Scientist: The target is a CASTOR ACT domain-containing protein from Actinomycetes, possibly just one domain of it.

Target sequence: MNVGLTDLDDILKSLRVLNRGTYVYLPVEEVANLAEVLAVINEDEGSYAVAPAMVDVRIERFTCLTLDVHSALTSVGLTALVSTVLADAGIACNVIAGYYHDHLLVPEDKAEQAQALLAALPTKNR

Starting minibinder: DLERAVRGMAEVILLPPRLTPDGRLARATVLGTDPAGRSLVVDVVDFPTREEAERYLARIRRIAAQ

Colleague: All structures and binding outcomes here are computed predictions, not measurements.

Scientist: Briefly, the first round: L31I+V42R and binding?

Colleague: Impairs it, by prediction, so the start remains the running best. Binder Leu31 rests against target Ala32, and binder Val42 against target Met54. The variant cannot be placed reliably, so its contacts are unknown. A charged arginine may suit that methionine poorly, but either mutation could be responsible.

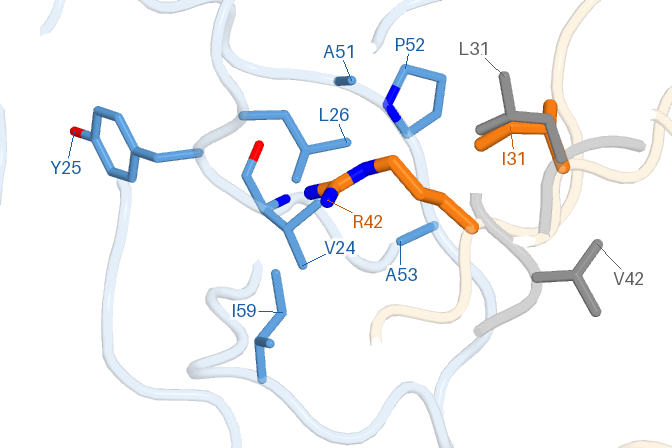
L31I+V42R overlaid on the earlier pose near target Leu26, Pro52 and Ile59, with old side chains gray, new ones orange and target residues blue. Throughout, dashed lines are the polar contacts of just the one model drawn; only those that persist from model to model count as bonds in the text.

Scientist: Is this binder improved by R38S+V41F?

Colleague: It appears not; predicted binding worsens. Binder Arg38 hydrogen-bonds to target Tyr23. Binder Val41 nestles against target Val24, Leu26 and Ala53, while its backbone pairs with Pro52 and Met54. The variant has no dependable pose; phenylalanine may be too bulky there.

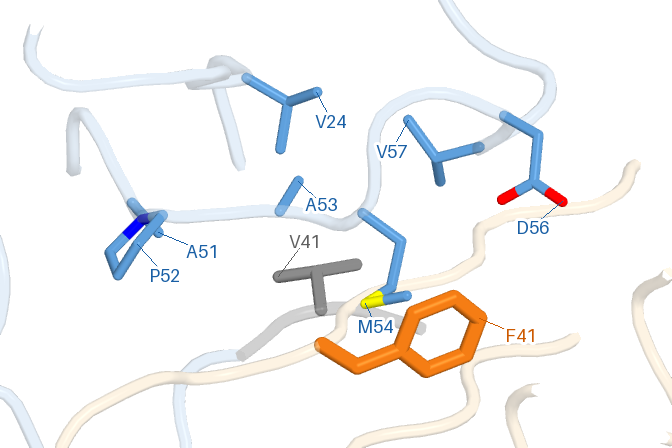
V41F overlaid on the earlier pose near target Val24, Ala53 and Met54.

Scientist: Is L15R+L40Y deleterious to binding?

Colleague: No; it is predicted to be highly advantageous, and becomes the running best. Binder Leu15 only leans on target Glu30, whereas arginine also hydrogen-bonds to the backbone of Glu30 and Val31, plausibly suiting this acidic patch. Binder Tyr40 keeps leucine's contact with target Pro52 and extends to Met54. Binder Val41 also reaches target Val57.

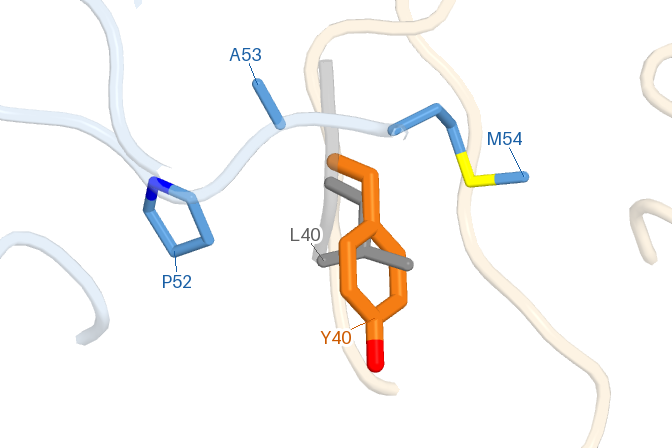
L40Y beside target Pro52, Ala53 and Met54.

Scientist: What does R15K+R18E do to binding?

Colleague: Impairs it severely, in the prediction. Binder Lys15 stays positive but trades arginine's contacts for a hydrogen bond to the backbone of target Glu29. Binder Arg18 forms salt bridges with target Glu29 and Glu30; glutamate loses them and brings negative charge near Glu30, probably causing repulsion.

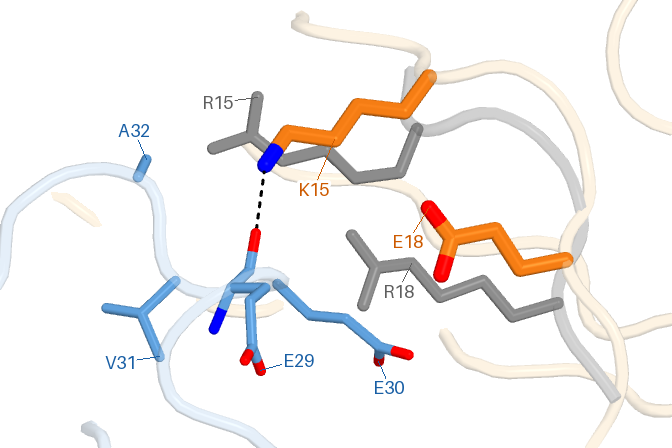
R15K+R18E beside target Glu29, Glu30 and Val31.

Scientist: Is the binder improved by S39Q+D43Y?

Colleague: It appears not; computed binding is far worse. Binder Ser39 hydrogen-bonds to target Glu36 through both backbone and side chain, and binder Asp43 forms a salt bridge with target Arg58. The variant's placement is uncertain, but tyrosine cannot supply that charge, and glutamine may be too long to replace serine.

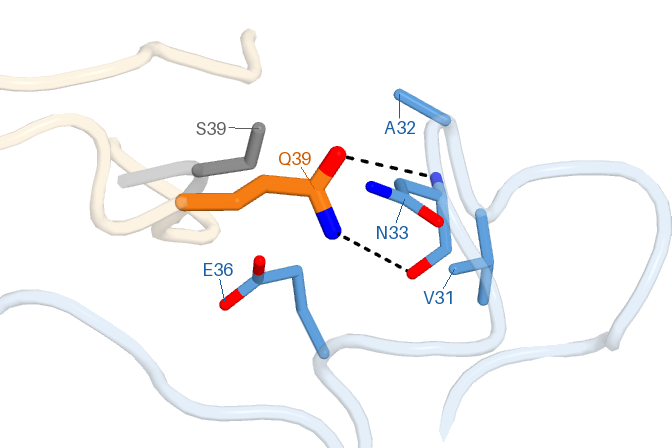
S39Q near target Asn33 and Glu36.

Scientist: Does R18N+V42T harm binding?

Colleague: Yes, the predicted harm is large. Binder Asn18 hydrogen-bonds to target Glu30, but arginine's salt bridges vanish, as does binder Arg15's bond to the Glu30 backbone. Binder Thr42 touches target Met54 just as valine does, so the lost charge seems the likelier cause.

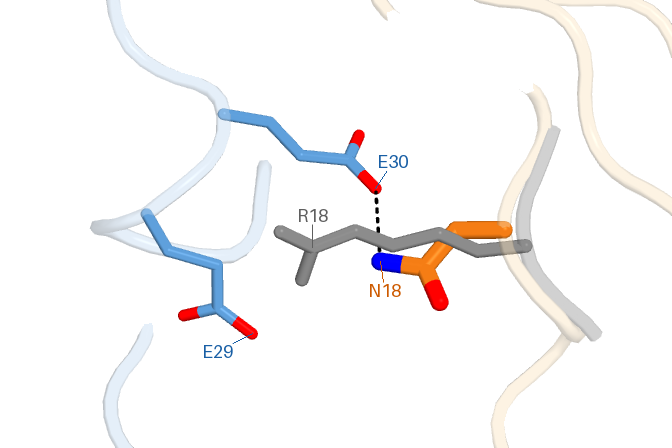
R18N beside target Glu29 and Glu30.

Scientist: Briefly: R38E+S39V and binding?

Colleague: Impairs it, as modelled. Binder Arg38 now only grazes target Glu36, and glutamate there sets like charges together. Binder Val39 keeps the backbone hydrogen bond to Glu36 and lies against it, but lacks serine's hydroxyl for the side-chain bond. Both changes could hurt.

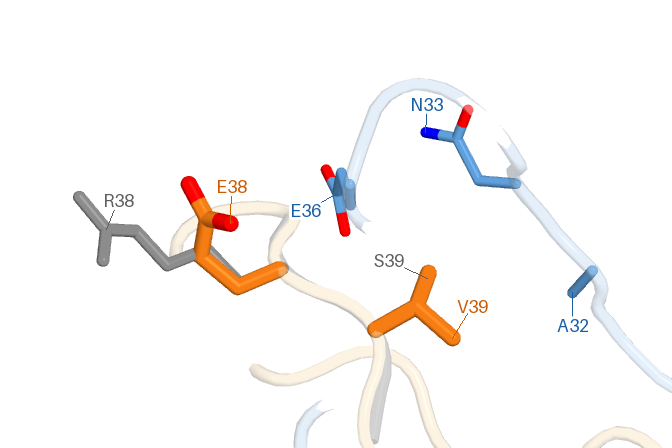
R38E+S39V near target Asn33 and Glu36.

Scientist: Is the binder improved by D1S+A5D?

Colleague: It appears so; predicted binding improves, making this the running best. Binder Asp1 hardly meets target Asp56, while serine hydrogen-bonds to it through the backbone. Binder Asp5 sits against target Met54, which alanine only brushes. The gain comes despite Asp5's like charge near Asp56 and binder Val41 losing target Val57.

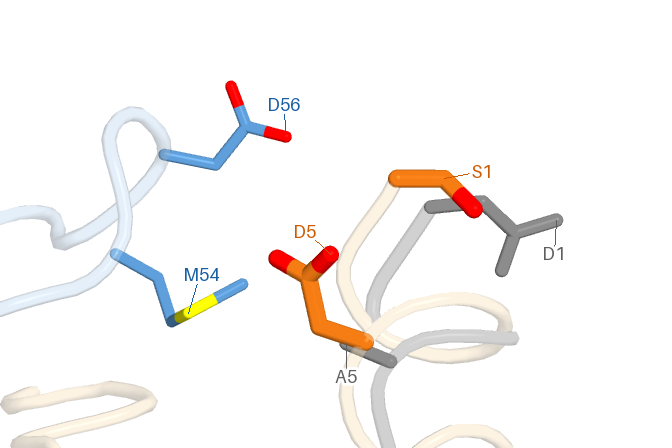
D1S+A5D beside target Met54 and Asp56.

Scientist: Is L31M+Y40N deleterious?

Colleague: Yes, strongly so in the prediction. Binder Met31 adds target Val31 to leucine's Ala32 contact. However, binder Tyr40 spans target Pro52, Ala53 and Met54, and asparagine reaches only Met54. Binder Arg18 also loses its salt bridge to target Glu30. Losing the ring's broad nonpolar face probably matters.

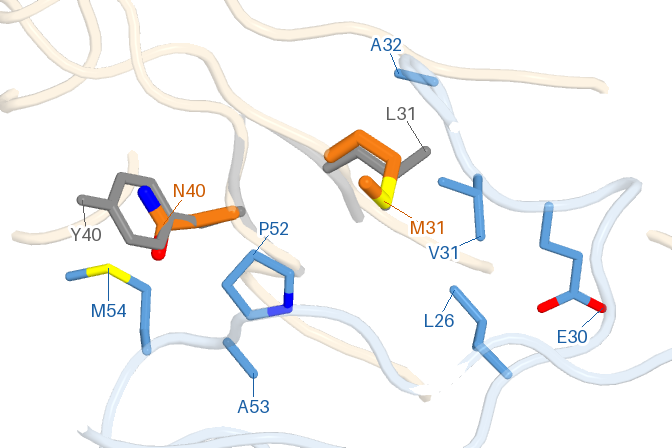
L31M+Y40N near target Val31, Ala32, Pro52 and Met54.

Scientist: How about S1V+G37N?

Colleague: That impairs predicted binding. Binder Val1 loses serine's backbone bond to target Asp56 and just skims Arg58. Binder Asn37, like glycine, scarcely reaches target Glu36. New contacts appear, from binder Leu2, Val41 and Tyr56 to target Asp56, Val57 and Arg58 respectively, so the contacts don't fully explain the decline.

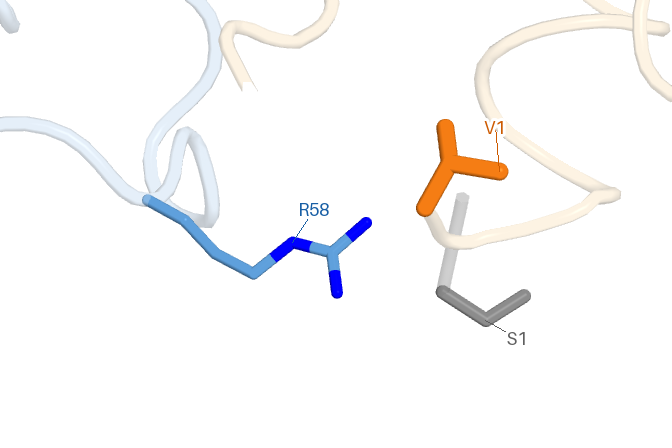
S1V near target Arg58, with the old binder overlaid on the new pose.

Scientist: Is the binder improved by R15Q+Y40R?

Colleague: It appears not; modelled binding drops sharply. Binder Gln15 loses arginine's bonds to the target backbone and only brushes Glu29 and Glu30. Binder Arg40 retains target Pro52 and Met54 but misses Ala53, and binder Arg18's salt bridge to Glu30 breaks. The acidic patch seems poorly held, though either mutation may contribute.

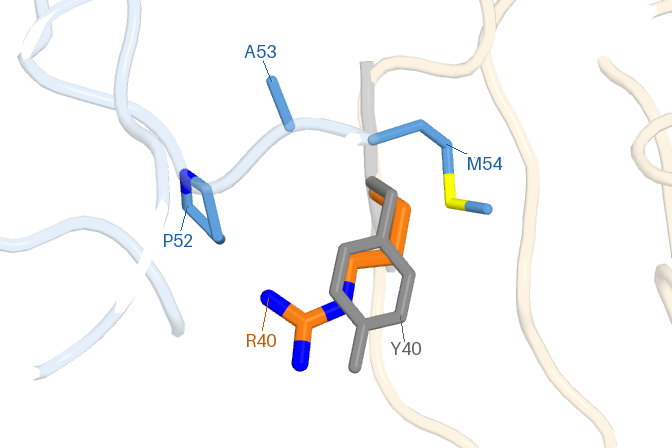
Y40R beside target Pro52, Ala53 and Met54.

Scientist: Is R15M+R18Y detrimental to binding?

Colleague: Yes, it is predicted to be very damaging. Both binder arginines facing target Glu29 and Glu30 are gone, and no trustworthy pose emerges. Methionine and tyrosine offer bulk without positive charge, which this patch apparently needs.

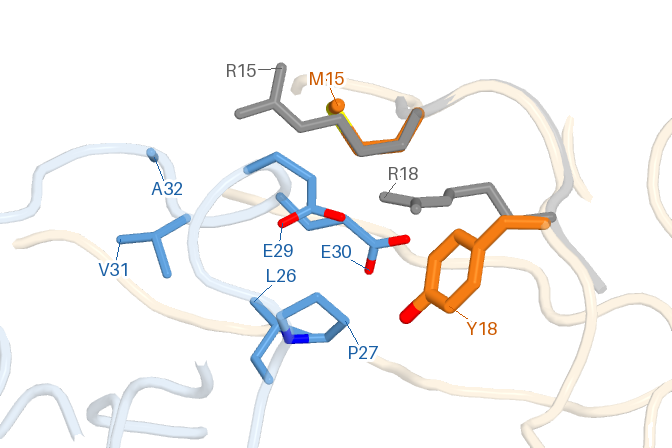
R15M+R18Y overlaid on the earlier pose near target Glu29, Glu30 and Val31.

Scientist: Briefly: D5L+I13L and binding?

Colleague: Impairs it, by prediction, although binder Leu5 keeps the target Met54 contact and removes the like charge near Asp56. Binder position 13 stays marginal to target Ala32. Binder Val41 regains target Val57, but binder Ser1 loses its bond to Asp56, Met9 its contact with Met54, and Asp43 its bond to the Arg58 backbone. Those indirect losses may outweigh the relief.

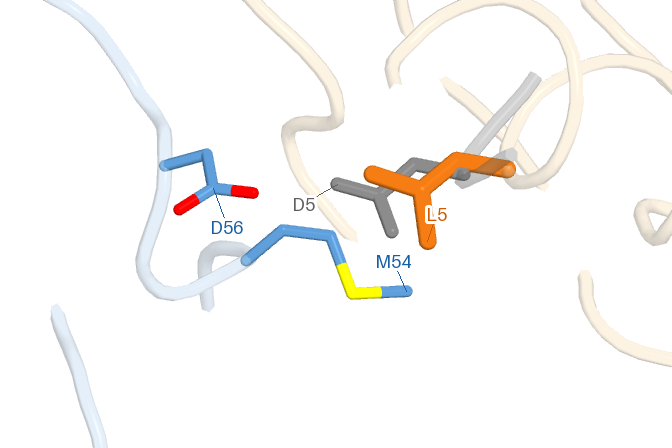
D5L beside target Met54 and Asp56.

Scientist: Is the binder improved by Y56F+R59E?

Colleague: It appears so; computed binding improves, and this becomes the running best. Binder Phe56, like tyrosine, only grazes target Arg58, and binder position 59 has no lasting contact either way. Binder Asp43 now also presses against Arg58, while binder Leu31 leaves target Ala32. A more negative helix might suit Arg58, but direct contacts don't explain the gain.

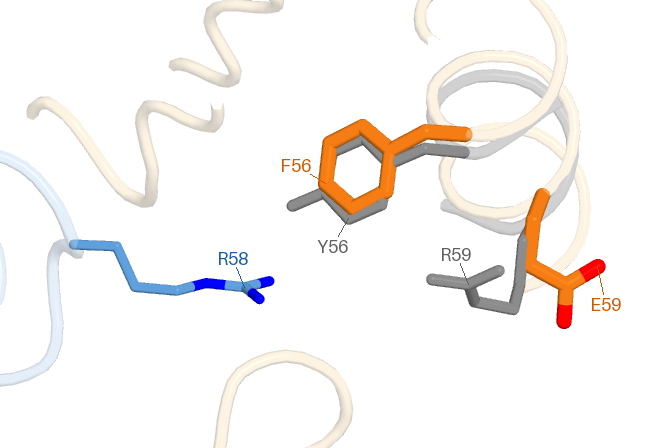
Y56F+R59E near target Arg58.

Scientist: Is P21L+D43P deleterious?

Colleague: Yes, severely, according to the prediction. Binder Pro21 has only a glancing contact with target Tyr48, whereas binder Asp43 grips target Arg58 by salt bridge, backbone hydrogen bond and packing. The variant cannot be positioned with confidence. Proline lacks both the charge and a backbone NH, and could distort the strand.

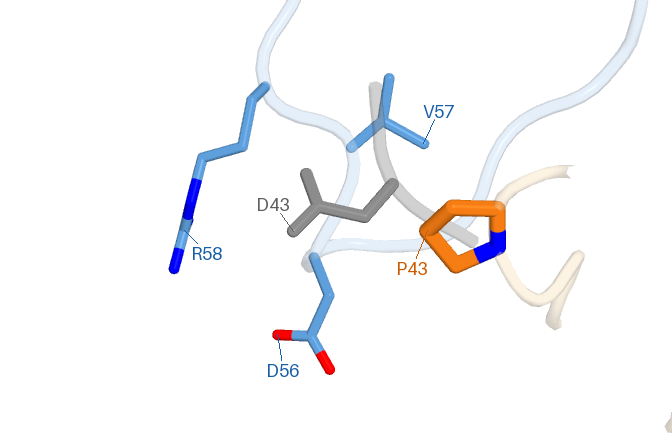
D43P overlaid on the earlier pose near target Asp56, Val57 and Arg58.

Scientist: And the effect of S39T+R50L?

Colleague: Essentially none is predicted, so the running best stands. Binder Thr39 has a hydroxyl like serine's and preserves both hydrogen bonds to target Glu36. Binder position 50 stays out of regular contact with either side chain.

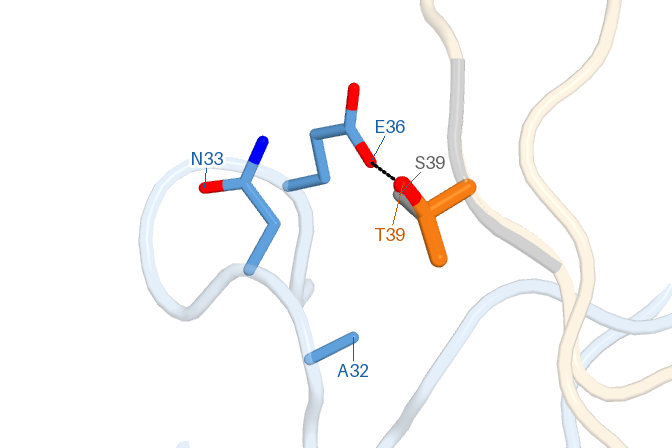
S39T beside target Asn33 and Glu36.

Scientist: Is the binder improved by S39T+E52D?

Colleague: It appears not; predicted binding hardly changes, and neither mutation is kept. Binder Thr39 again holds target Glu36. Binder position 52 makes no consistent contact as either acid, and binder Val44 loses target Val57 without evident cost.

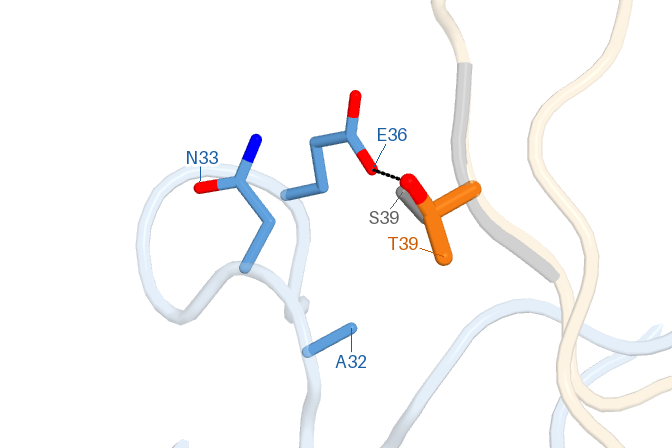
S39T near target Ala32, Asn33 and Glu36.

Scientist: Which design is best overall?

Colleague: The one combining L15R+L40Y, D1S+A5D and Y56F+R59E. It is predicted to bind far better than the start, with a confidently modelled interface.

Final sequence: SLERDVRGMAEVILRPPRLTPDGRLARATVLGTDPAGRSYVVDVVDFPTREEAERFLAEIRRIAAQ

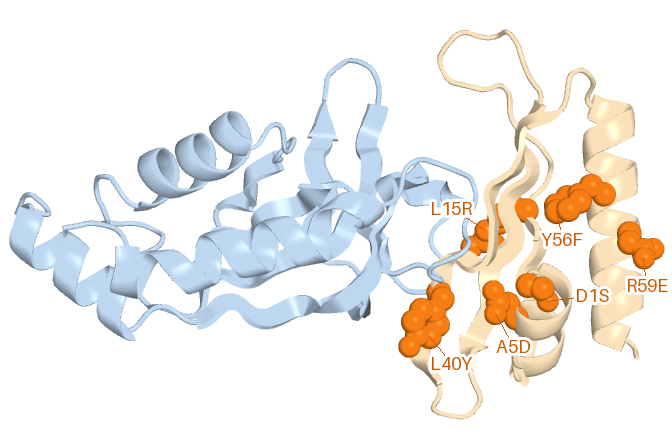
The final complex, with the target pale blue, the binder pale orange and side chains that differ from the start as orange spheres.

Scientist: So what does this target want from a binder?

Colleague: The predictions favor a strand that pairs with the target's backbone at Pro52 and Met54 through binder Val41. Compact nonpolar side chains line it: Val41 against target Val24 and Ala53, Val42 against Met54, Val44 against Val57 and Ile59, and Val45 against Arg58. Binder Tyr40 adds a broad ring across target Pro52, Ala53 and Met54, while binder Asp5 and Met9 also cover Met54.

Around that core, they favor arginines at binder 15 and 18 for target Glu29 and Glu30, with binder Thr29 also bonding to Glu30. Binder 39 suits a small hydroxyl side chain, serine or threonine, for target Glu36, and binder 43 an aspartate for target Arg58.

They disfavor replacing either arginine, even with lysine at 15, as well as acids at binder 18 or 38, losing the ring at 40, bulk at 41, arginine at 42, and tyrosine or proline at 43. Since the mutations all come in pairs, each single-position preference remains an inference.